# Tuning an antibody against a Streptomycetaceae immunity protein

The target is a contact-dependent growth inhibition system immunity protein from Streptomycetaceae.

Target sequence: MTRPVNRGRSIEELERERSPAPPADATRLVAAVHALRCQPIGELTVEAMRLLIRQDVGLRYLLPMAVELLQENPLAEGDLYPGDLLSAALSRDPAVWNKSPELRQVLCVIVSELVVVPPTLQEVIKQFRTASRCPGTAVAGGGVRSVGS

Starting antibody Fv, with VH and VL each numbered sequentially: VH: EVQLQESGPSLVKPSQTLSLTCSVTGDLIIYFVWSWIRKFPGNKLEYMGYIDGGGSTDYHPSLKSRISITRDTSKNQYYLQLNSVTTEDTATYYCASRLRGVWGAGTTVTVSS VL: DIVLTQSPATLSVTPGDSVSLSCRASQSVSFFLHWYQQKSHESPRLLIKYASWLASGIPSRFSGSGSGTDFTLSINSVETEDFGMYFCQQIVTDLWTFGGGTKLEIK

Co-folded model of the target and the binder:
């Protein structure tokens, strides 16, 4: 399910909820999250999306954007390692994906097409496939399971 | 960003083996699944098969006895072999990224004596 | 095998017309259906993913709808660059299948 979202708006605007300025002694993470909530979502970098998604911020608006980007490049890299955005998305609580079953199924397709998995992604992909009941991967000799049956 | 380019002969004689190369830039072939697809005269498309990053393949049932898809990860290339061709194998052959839906430009192969 | 049947085979229109192209699957493919455009002497270009997701760089006059067995590609206000072949593709089975295509041509 795709819905139009005005990508010129920030998470703060889309949620209709302003955050107070962080305290002077706030961690770098808290300050960064506050600043990024004020940026238009269409201007967020891969790293900004990874950070916000990891912190469960703005998921309603960011997960569709992230899945769209991951369809184009599953190994999109923020500041940490190739695929760190994918890792942030896949490691969300299953309840998040129950609210977005079509996005969950697209992620199943994406991970099924990423065959030789970098070590940094192996466990999170395994856990996601199990929790989401993703169909199996293609194998030689006809033991193939499809993604949409 | 990802680009695929087919290369190989444009003319092959009946009973010979058709061999094509797909050169991939912008992605490493070891991570993904890669397809061969052909378009016959008359615009009918046929999915011939795929090879994945681990080397596993699957092929259209009508082609299984004479098709082989292989790869060379050091060259970032994958290949099509189609044995014992007939004039019915005349088509434009495409390589494609399975996930991204990106196709090469295609190469037309005529099977004729 | 999942058979995809596209109709009509040929659609003749004047630029500015709005059109709908049909793809019908022999069994449910859920939302796992893509649409491609192919112009003469070009490779196929992905237009619509997963029945309704507009692919990157594709003009908003293109849209897709449907699920299960009945799917529609719509073009609002056809432009001269839109003439060519349109194919649907299912991605449910490991070995994918394509529809027979619809040719969109100038009237």
């Amino acid at each position: 399910m795709t819905r139009p979202v005005n990508r010129g708006r920030s998470i703060e605007e889309l949620e209709r909820e302003r955050s107070p300025a962080p305290p002077a002694d706030a961690t770098r993470l808290v300050a960064a999250v506050h600043a990024l909530r004020c940026q238009p979502i269409g201007e967020l970098t891969v790293e900004a999306m990874r950070l916000l998604i990891r912190q469960d911020v703005g998921l309603r608006y960011l997960l569709p954007m992230a899945v769209e980007l991951l369809q184009e490049n599953p190994l999109a890299e923020g500041d940490l390692y190739p695929g760190d955005l994918l890792s942030a998305a896949l490691s969300r609580d299953p309840a998040v994906w129950n609210k977005s079953p079509e996005l969950r199924q697209v992620l199943c397709v994406i991970v099924s097409e990423l065959v030789v998995v970098p070590p940094t992604l192996q466990e999170v992909i395994k856990q996601f496939r199990t929790a989401s009941r993703c169909p199996g991967t293609a194998v030689a000799g006809g033991g193939v399971r499809s993604v949409g049956s | 960003e990802v680009q695929l380019q087919e290369s190989g002969p444009s003319l092959v004689k009946p009973s010979q083996t058709l061999s094509l190369t797909c050169s991939v830039t912008g992605d490493l072939i070891i991570y993904f699944v890669w397809s061969w697809i052909r378009k016959f005269p008359g615009n009918k498309l046929e999915y011939m098969g795929y090879i994945d990053g681990g080397g596993s393949t699957d092929y259209h049932p009508s082609l299984k006895s004479r098709i082989s898809i292989t790869r060379d990860t050091s060259k970032n290339q994958y290949y099509l072999q189609l044995n014992s061709v007939t004039t019915e194998d005349t088509a434009t052959y495409y390589c494609a990224s399975r996930l991204r839906g990106v196709w090469g430009a295609g190469t037309t192969v005529t099977v004729s004596s | 095998d999942i058979v995809l049947t596209q109709s009509p085979a040929t659609l003749s229109v004047t630029p500015g017309d709005s059109v709908s192209l049909s793809c019908r699957a022999s069994q449910s493919v859920s939302f796992f259906l893509h649409w491609y455009q192919q112009k003469s002497h070009e490779s196929p270009r992905l237009l619509i993913k997963y029945a309704s997701w507009l692919a990157s760089g594709i003009p908003s006059r293109f849209s897709g709808s449907g699920s299960g067995t009945d799917f529609t590609l719509s073009i609002n206000s056809v432009e001269t660059e839109d003439f060519g072949m349109y194919f649907c593709q299912q991605i449910v089975t490991d070995l994918w299948t394509f529809g027979g295509g619809t040719k969109l041509e100038i009237k």

Every structure and binding outcome here comes from prediction, and none has been measured.

## 1. What does VL W53I do?

VL Trp53, in CDR-L2, lies against target Thr2, Val67, Leu103 and Val106. With isoleucine in its place, predicted affinity falls sharply, and the antibody no longer has a reliable modelled position on the target. Isoleucine is hydrophobic too, but is probably too small to cover the patch that the indole ring spans.

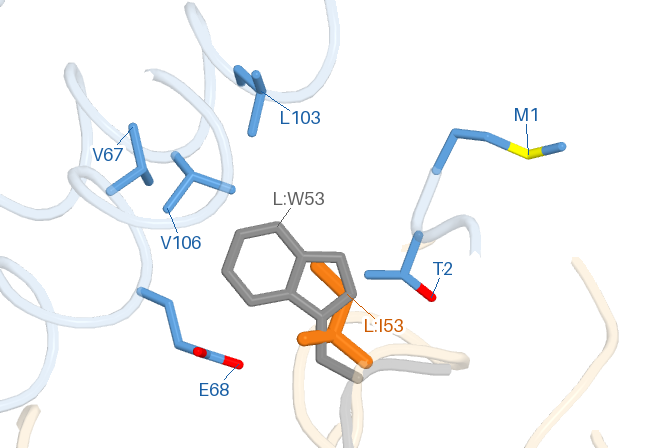
VL W53I is overlaid on the earlier design's pose, with the old side chain gray, the new one orange, and target residues including Val67, Leu103 and Val106 blue. Throughout, dashed lines are the polar contacts of just the one model drawn; a bond that most other predictions lack is treated as absent in the text.

## 2. How does VH R98S fare?

In CDR-H3, VH Arg98 rests against target Glu113 and forms a salt bridge with it. Computed binding goes far down with serine, and no dependable complex emerges. A short, neutral side chain presumably leaves the glutamate without its charge partner.

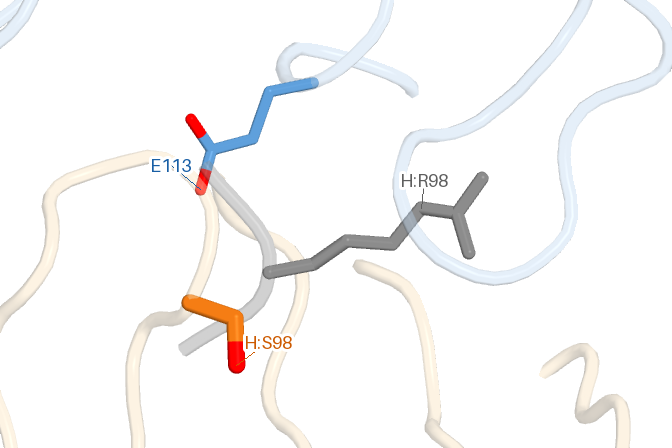
VH R98S is shown with target Glu113.

## 3. What comes of VL S56V+V92A?

VL Ser56 in CDR-L2 only grazes target Glu72, while VL Val92 in CDR-L3 shares a backbone-to-backbone hydrogen bond with target Val147. The pair is strongly disfavored by the calculation, which cannot place the antibody with confidence. Alanine can make the same backbone bond, so the old contacts offer no clear explanation, and either change could be responsible.

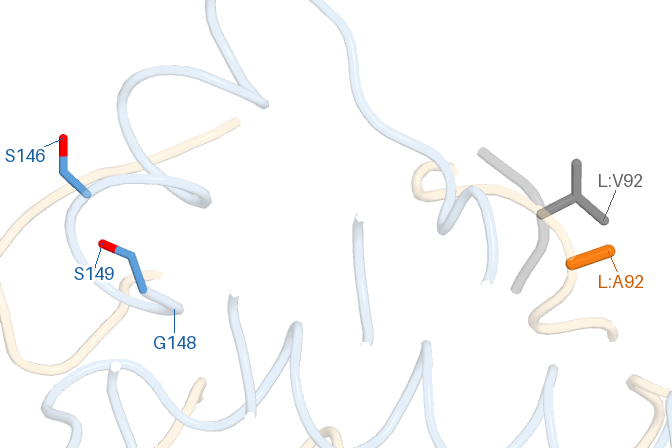
VL V92A appears beside target Ser146, Gly148 and Ser149.

## 4. What happens with VH Y31R+V33T?

Both positions are in CDR-H1. VH Tyr31 contacts target Leu75, Val116 and Pro118, and its backbone hydrogen-bonds to that of target Val115. VH Val33 touches target Glu113.

Predicted affinity decreases greatly, leaving the binding geometry uncertain. A charged arginine may suit the nonpolar surroundings of the tyrosine poorly, but its effect cannot be separated from that of the threonine.

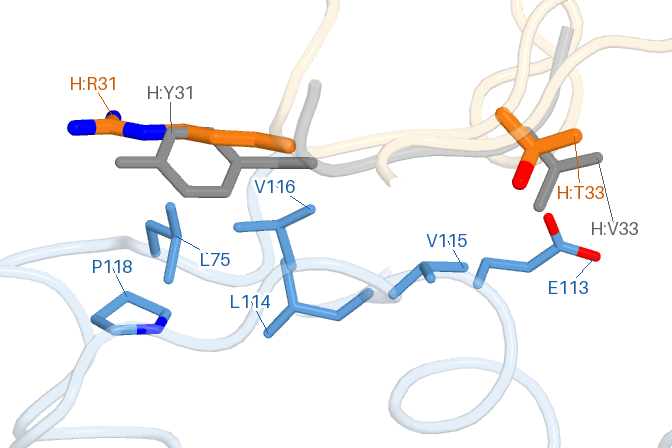
VH Y31R+V33T is drawn with target Leu75, Glu113, Val115, Val116 and Pro118.

## 5. Where does VH Y50W lead?

VH Tyr50, in CDR-H2, makes only glancing contact with target Val144. With tryptophan, predicted affinity rises, and this variant replaces the starting antibody as the best design so far. VH Trp50 lies against target Gly143 and Arg145. Its larger ring probably reaches a loop that tyrosine could only brush, and a flat aromatic face is a good partner for both glycine backbone and arginine.

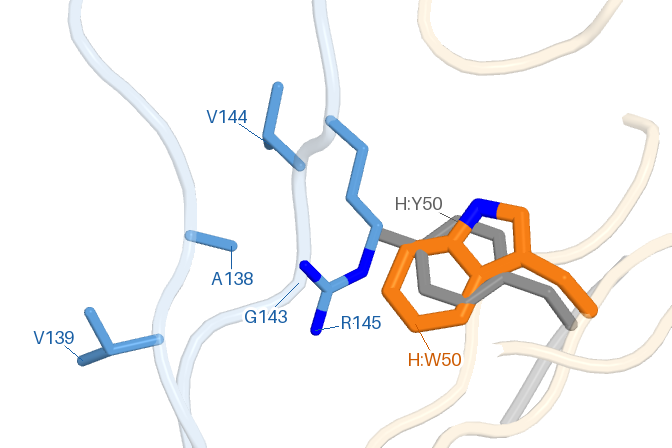
VH Y50W is shown near target Gly143, Val144 and Arg145.

## 6. What is the effect of VH R98H + VL V92Y?

In the best design so far, VH Arg98 pairs with target Glu113 and also hydrogen-bonds to the backbone of target Arg145. VL Val92 uses its backbone to bond with target Ser146 and Val147, and it touches target Gly148.

Computed binding goes down steeply, and no trustworthy arrangement is found. Histidine is shorter than arginine and mostly neutral, while tyrosine may crowd the target loop. Either or both could account for the loss.

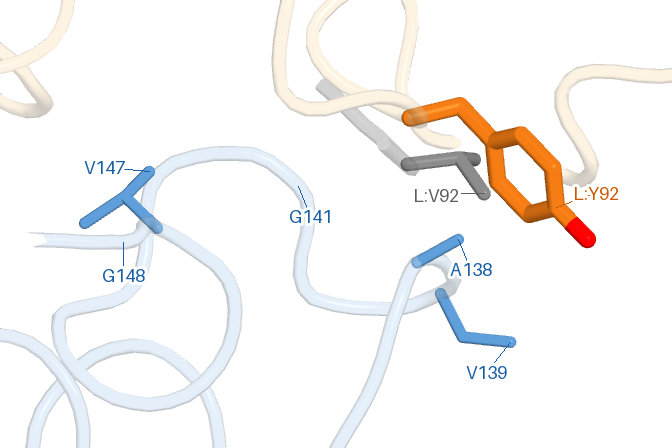
VL V92Y appears with target Ala138, Val139, Gly141, Val147 and Gly148.

## 7. How does VL W53H compare?

VL Trp53 now covers target Val67, Glu68, Leu103 and Val106, all in helices. Histidine is heavily disfavored by the calculation, and the complex is too uncertain to show new contacts. An aromatic ring alone seems insufficient, probably because this one is smaller and more polar than an indole.

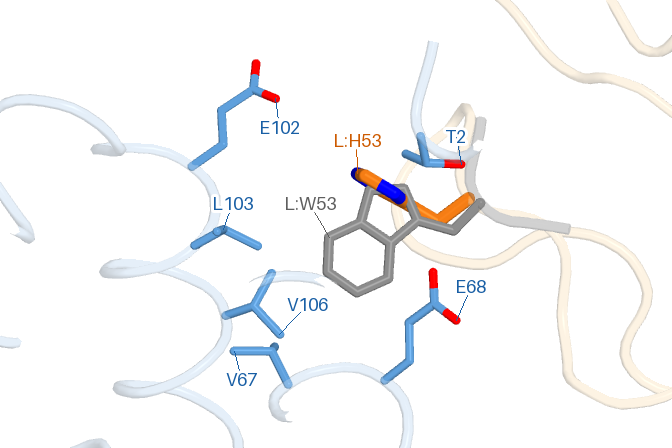
VL W53H is laid onto the earlier design's pose, near target Val67, Glu68, Leu103 and Val106.

## 8. What follows from VH F32I?

VH Phe32, in CDR-H1, sits against target Pro74 and Leu114. Predicted affinity falls a long way with isoleucine, and the antibody has no convincing placement. A flat ring may fit against these loop residues in a way that a branched aliphatic side chain cannot.

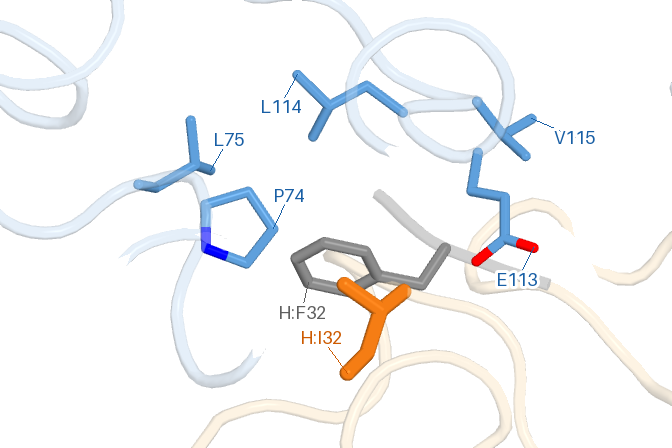
VH F32I is shown among target Pro74, Leu75, Glu113, Leu114 and Val115.

## 9. How does VH V33I+W50Y turn out?

VH Val33 touches target Glu113 and Arg145, and VH Trp50 touches target Gly143 and Arg145. Enlarging the first and returning the second to tyrosine brings a large decrease in predicted affinity.

VH Ile33 meets target Glu113 and Val115, while VH Tyr50 hardly reaches target Arg145. Elsewhere, VH Phe32 loses target Leu114 and VH Leu99 loses target Ile110. Giving up the tryptophan probably explains part of the cost, and the bulkier isoleucine may also nudge neighboring loops out of place.

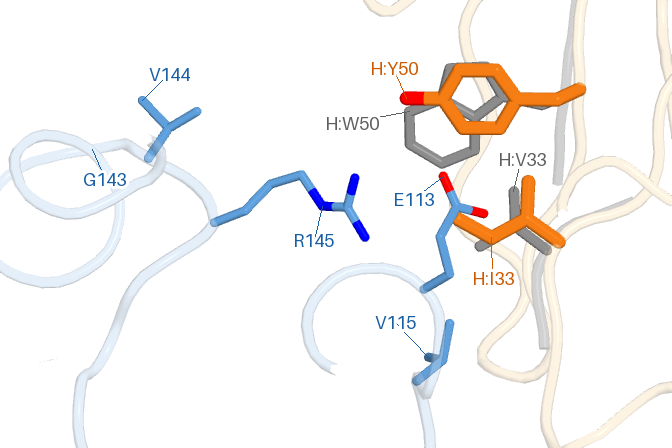
VH V33I+W50Y is drawn with target Glu113, Val115, Gly143 and Arg145.

## 10. What does VH R98Y bring?

VH Arg98 supplies the salt bridge to target Glu113 and a hydrogen bond to the backbone of target Arg145. With tyrosine, computed binding goes down sharply and the docking becomes unreliable. Since both a small and a large neutral residue do badly here, positive charge with long reach is probably what matters.

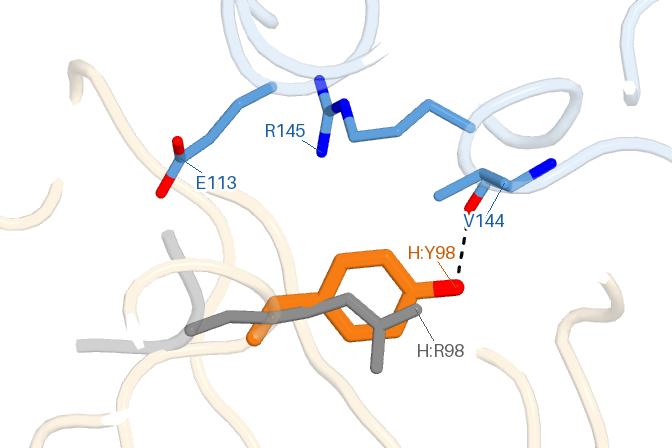
VH R98Y appears alongside target Glu113, Val144 and Arg145.

## 11. What happens with VL F31Y?

VL Phe31, in CDR-L1, leans on Glu102, Gln105 and Val106 of a target helix. Adding a hydroxyl to its ring makes predicted affinity fall steeply. No well-defined complex remains to show why, though the hydroxyl may lack room or a hydrogen-bonding partner.

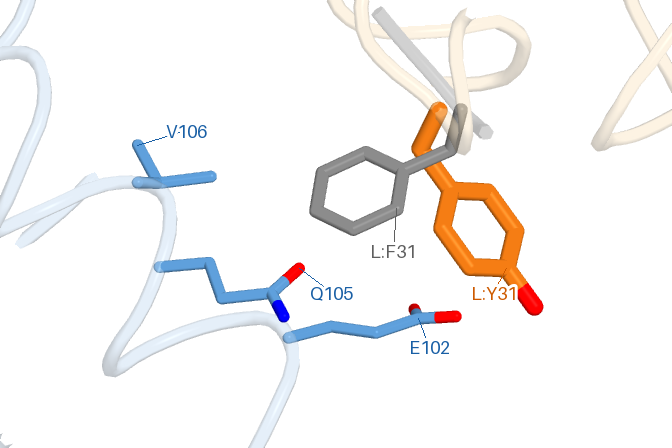
VL F31Y is overlaid on the earlier design's pose beside target Glu102, Gln105 and Val106.

## 12. What happens with VH F32Y?

The same chemical change now goes to VH Phe32, the neighbor of target Pro74 and Leu114. Computed binding goes up, and the change joins VH Y50W in the best design so far.

VH Tyr32 touches the same target residues, so the contacts do not explain the gain. Alongside the isoleucine variant, the result suggests that this site prefers an aromatic ring and has space for a hydroxyl.

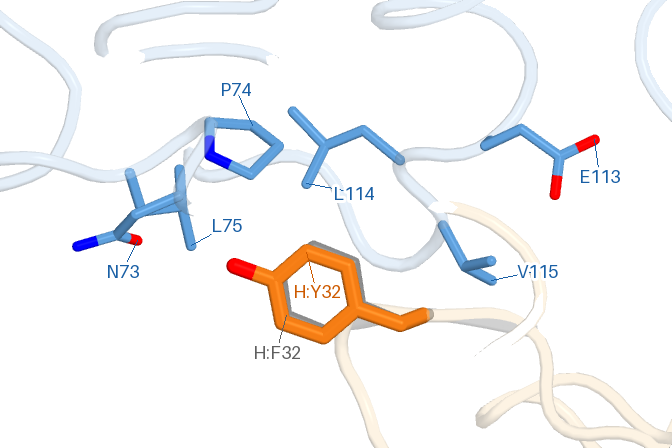
VH F32Y is shown with target Asn73, Pro74, Leu75 and Leu114.

## 13. How does VL F31E fare?

VL Phe31 still lies against target Glu102, Gln105 and Val106. Glutamate here is strongly disfavored by the calculation, with no credible bound structure. The change removes a hydrophobic ring and would put a negative charge near target Glu102, where repulsion is likely.

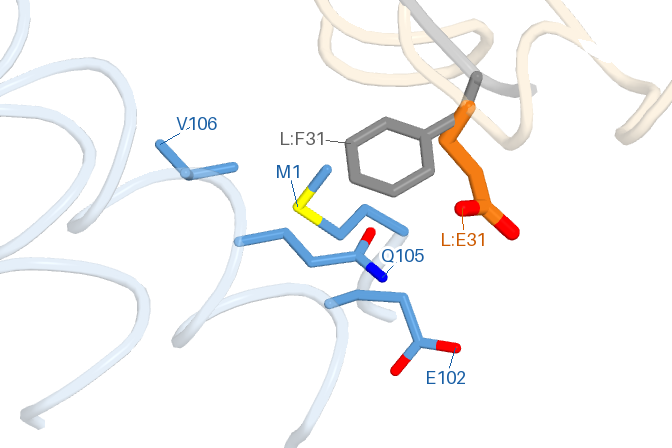
VL F31E is drawn near target Glu102, Gln105 and Val106.

## 14. What comes of VL F31L?

This time leucine replaces the VL Phe31 ring that contacts target Glu102, Gln105 and Val106. Predicted affinity decreases by a wide margin.

Of those partners, VL Leu31 keeps only Glu102. VH Asp52 gains contact with target Gly141, but hydrogen bonds disappear between VH Arg98 and the target Arg145 backbone, and between the VH Leu99 backbone and target Gln71. Reduced packing on the helix may shift how the whole antibody sits.

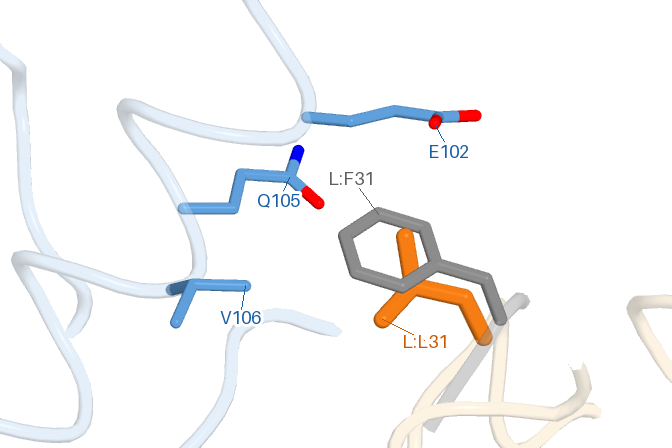
VL F31L appears with target Glu102, Gln105 and Val106.

## 15. What comes of VL F31L+F32L?

VL Phe31 touches target Glu102, Gln105 and Val106, and adjacent VL Phe32 touches target Val109 and Val147. With leucine at both positions, predicted affinity increases, and both changes enter the best design so far.

VL Leu31 contacts target Glu102 and Gln105, while VL Leu32 contacts target Gln105 and Val147. VL Ser30 gains a hydrogen bond to target Gln105, and VL Tyr50 reaches target Val109. In exchange, VH Arg98 loses its bond to the target Arg145 backbone, and VH Arg100 no longer packs against target Glu72.

Because VL F31L alone is strongly disfavored, VL F32L makes the difference in this background, perhaps by letting CDR-L1 settle more snugly around target Gln105. Its effect without VL F31L is untested.

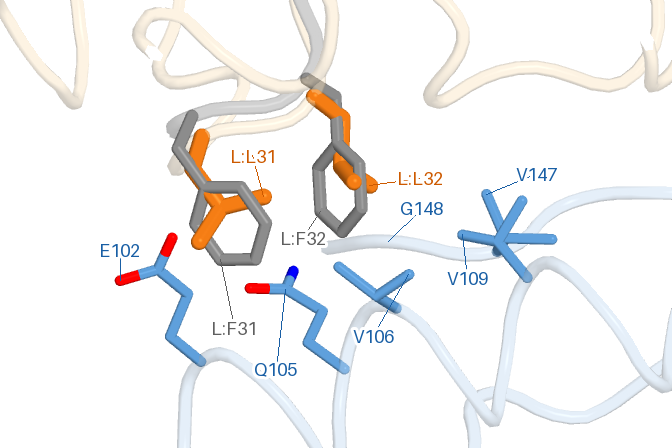
VL F31L+F32L is shown with target Glu102, Gln105, Val106, Val109 and Val147.

## 16. What is the effect of VL S52K?

VL Ser52, in CDR-L2, has no consistent contact with the target. With lysine, computed binding goes down.

VL Lys52 does form a salt bridge with target Glu102, and target Gln71 gains a hydrogen bond from VL Lys49 and contact with VL Trp53. However, that glutamine loses its hydrogen bonds to VL Tyr50 and the VH Leu99 backbone, and VL Trp53 leaves target Val106. The new charge pair seems to be worth less than the interactions it displaces.

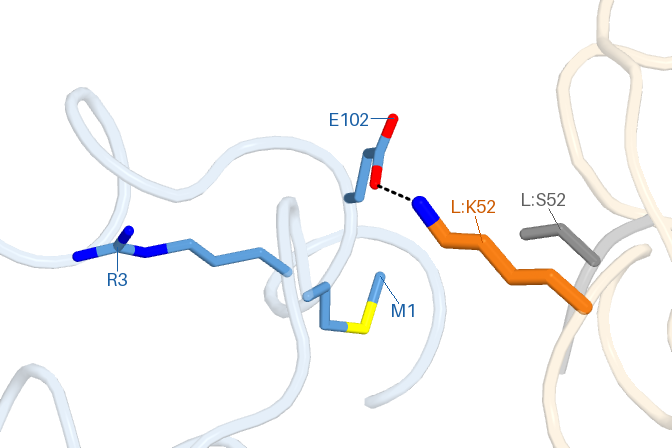
VL S52K is drawn beside target Met1, Arg3 and Glu102.

## 17. What does VL W53V do?

VL Trp53 spans target Val67, Glu68, Leu103 and Val106 in the best design so far. Predicted affinity falls sharply with valine, and the antibody's position becomes uncertain. As with isoleucine and histidine, the likely cause is the loss of a broad hydrophobic surface.

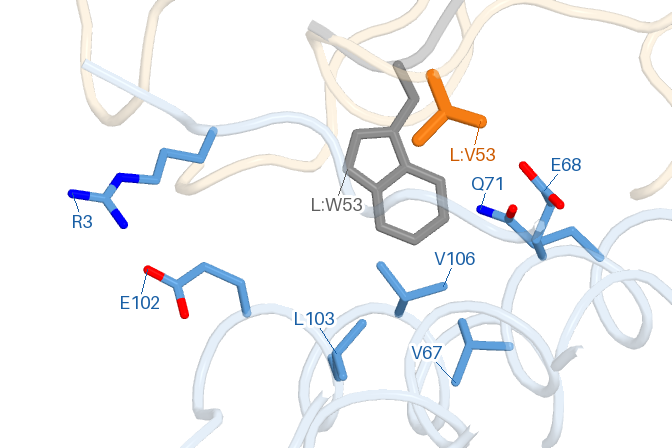
VL W53V appears among target Val67, Glu68, Gln71, Leu103 and Val106.

## The resulting design

The best design overall is variant 15, which carries VH F32Y+Y50W and VL F31L+F32L. Its predicted affinity is far higher than that of the starting antibody.

Final sequence: VH: EVQLQESGPSLVKPSQTLSLTCSVTGDLIIYYVWSWIRKFPGNKLEYMGWIDGGGSTDYHPSLKSRISITRDTSKNQYYLQLNSVTTEDTATYYCASRLRGVWGAGTTVTVSS VL: DIVLTQSPATLSVTPGDSVSLSCRASQSVSLLLHWYQQKSHESPRLLIKYASWLASGIPSRFSGSGSGTDFTLSINSVETEDFGMYFCQQIVTDLWTFGGGTKLEIK

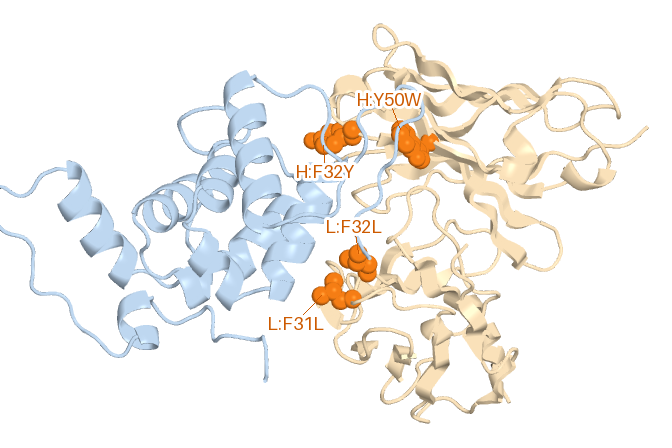
The whole final complex is shown with the target pale blue, the binder pale orange, and the side chains that differ from the start as orange spheres.

## What does this target want from a binder?

The predictions favor large aromatic side chains on separate patches of the target. VL Trp53 covers the helical surface around target Val67, Leu103 and Val106, and VH Trp50 meets the target loop at Gly143 and Arg145. VH position 32 prefers a ring against target Pro74 and Leu114, with tyrosine ahead of phenylalanine. Bigger is not always favored, though: around target Gln105, paired leucines at VL 31 and 32 do better than paired phenylalanines.

Among polar contacts, the predictions most clearly favor arginine at VH 98, opposite target Glu113. The hydrogen bonds from VL Tyr50 and the VH Leu99 backbone to target Gln71 also look worth keeping. The modelled interface further includes backbone pairing of VH Tyr31 with target Val115 and of VL Val92 with target Val147, plus a salt bridge from VH Asp52 to target Arg145, although no variant isolates their contributions.

The calculations argue against shrinking VL Trp53, neutralizing VH Arg98, removing the ring at VH 32, or changing VL Phe31 alone to tyrosine, glutamate or leucine. They also disfavor lysine at VL 52, where an added salt bridge comes at the expense of existing packing and hydrogen bonds.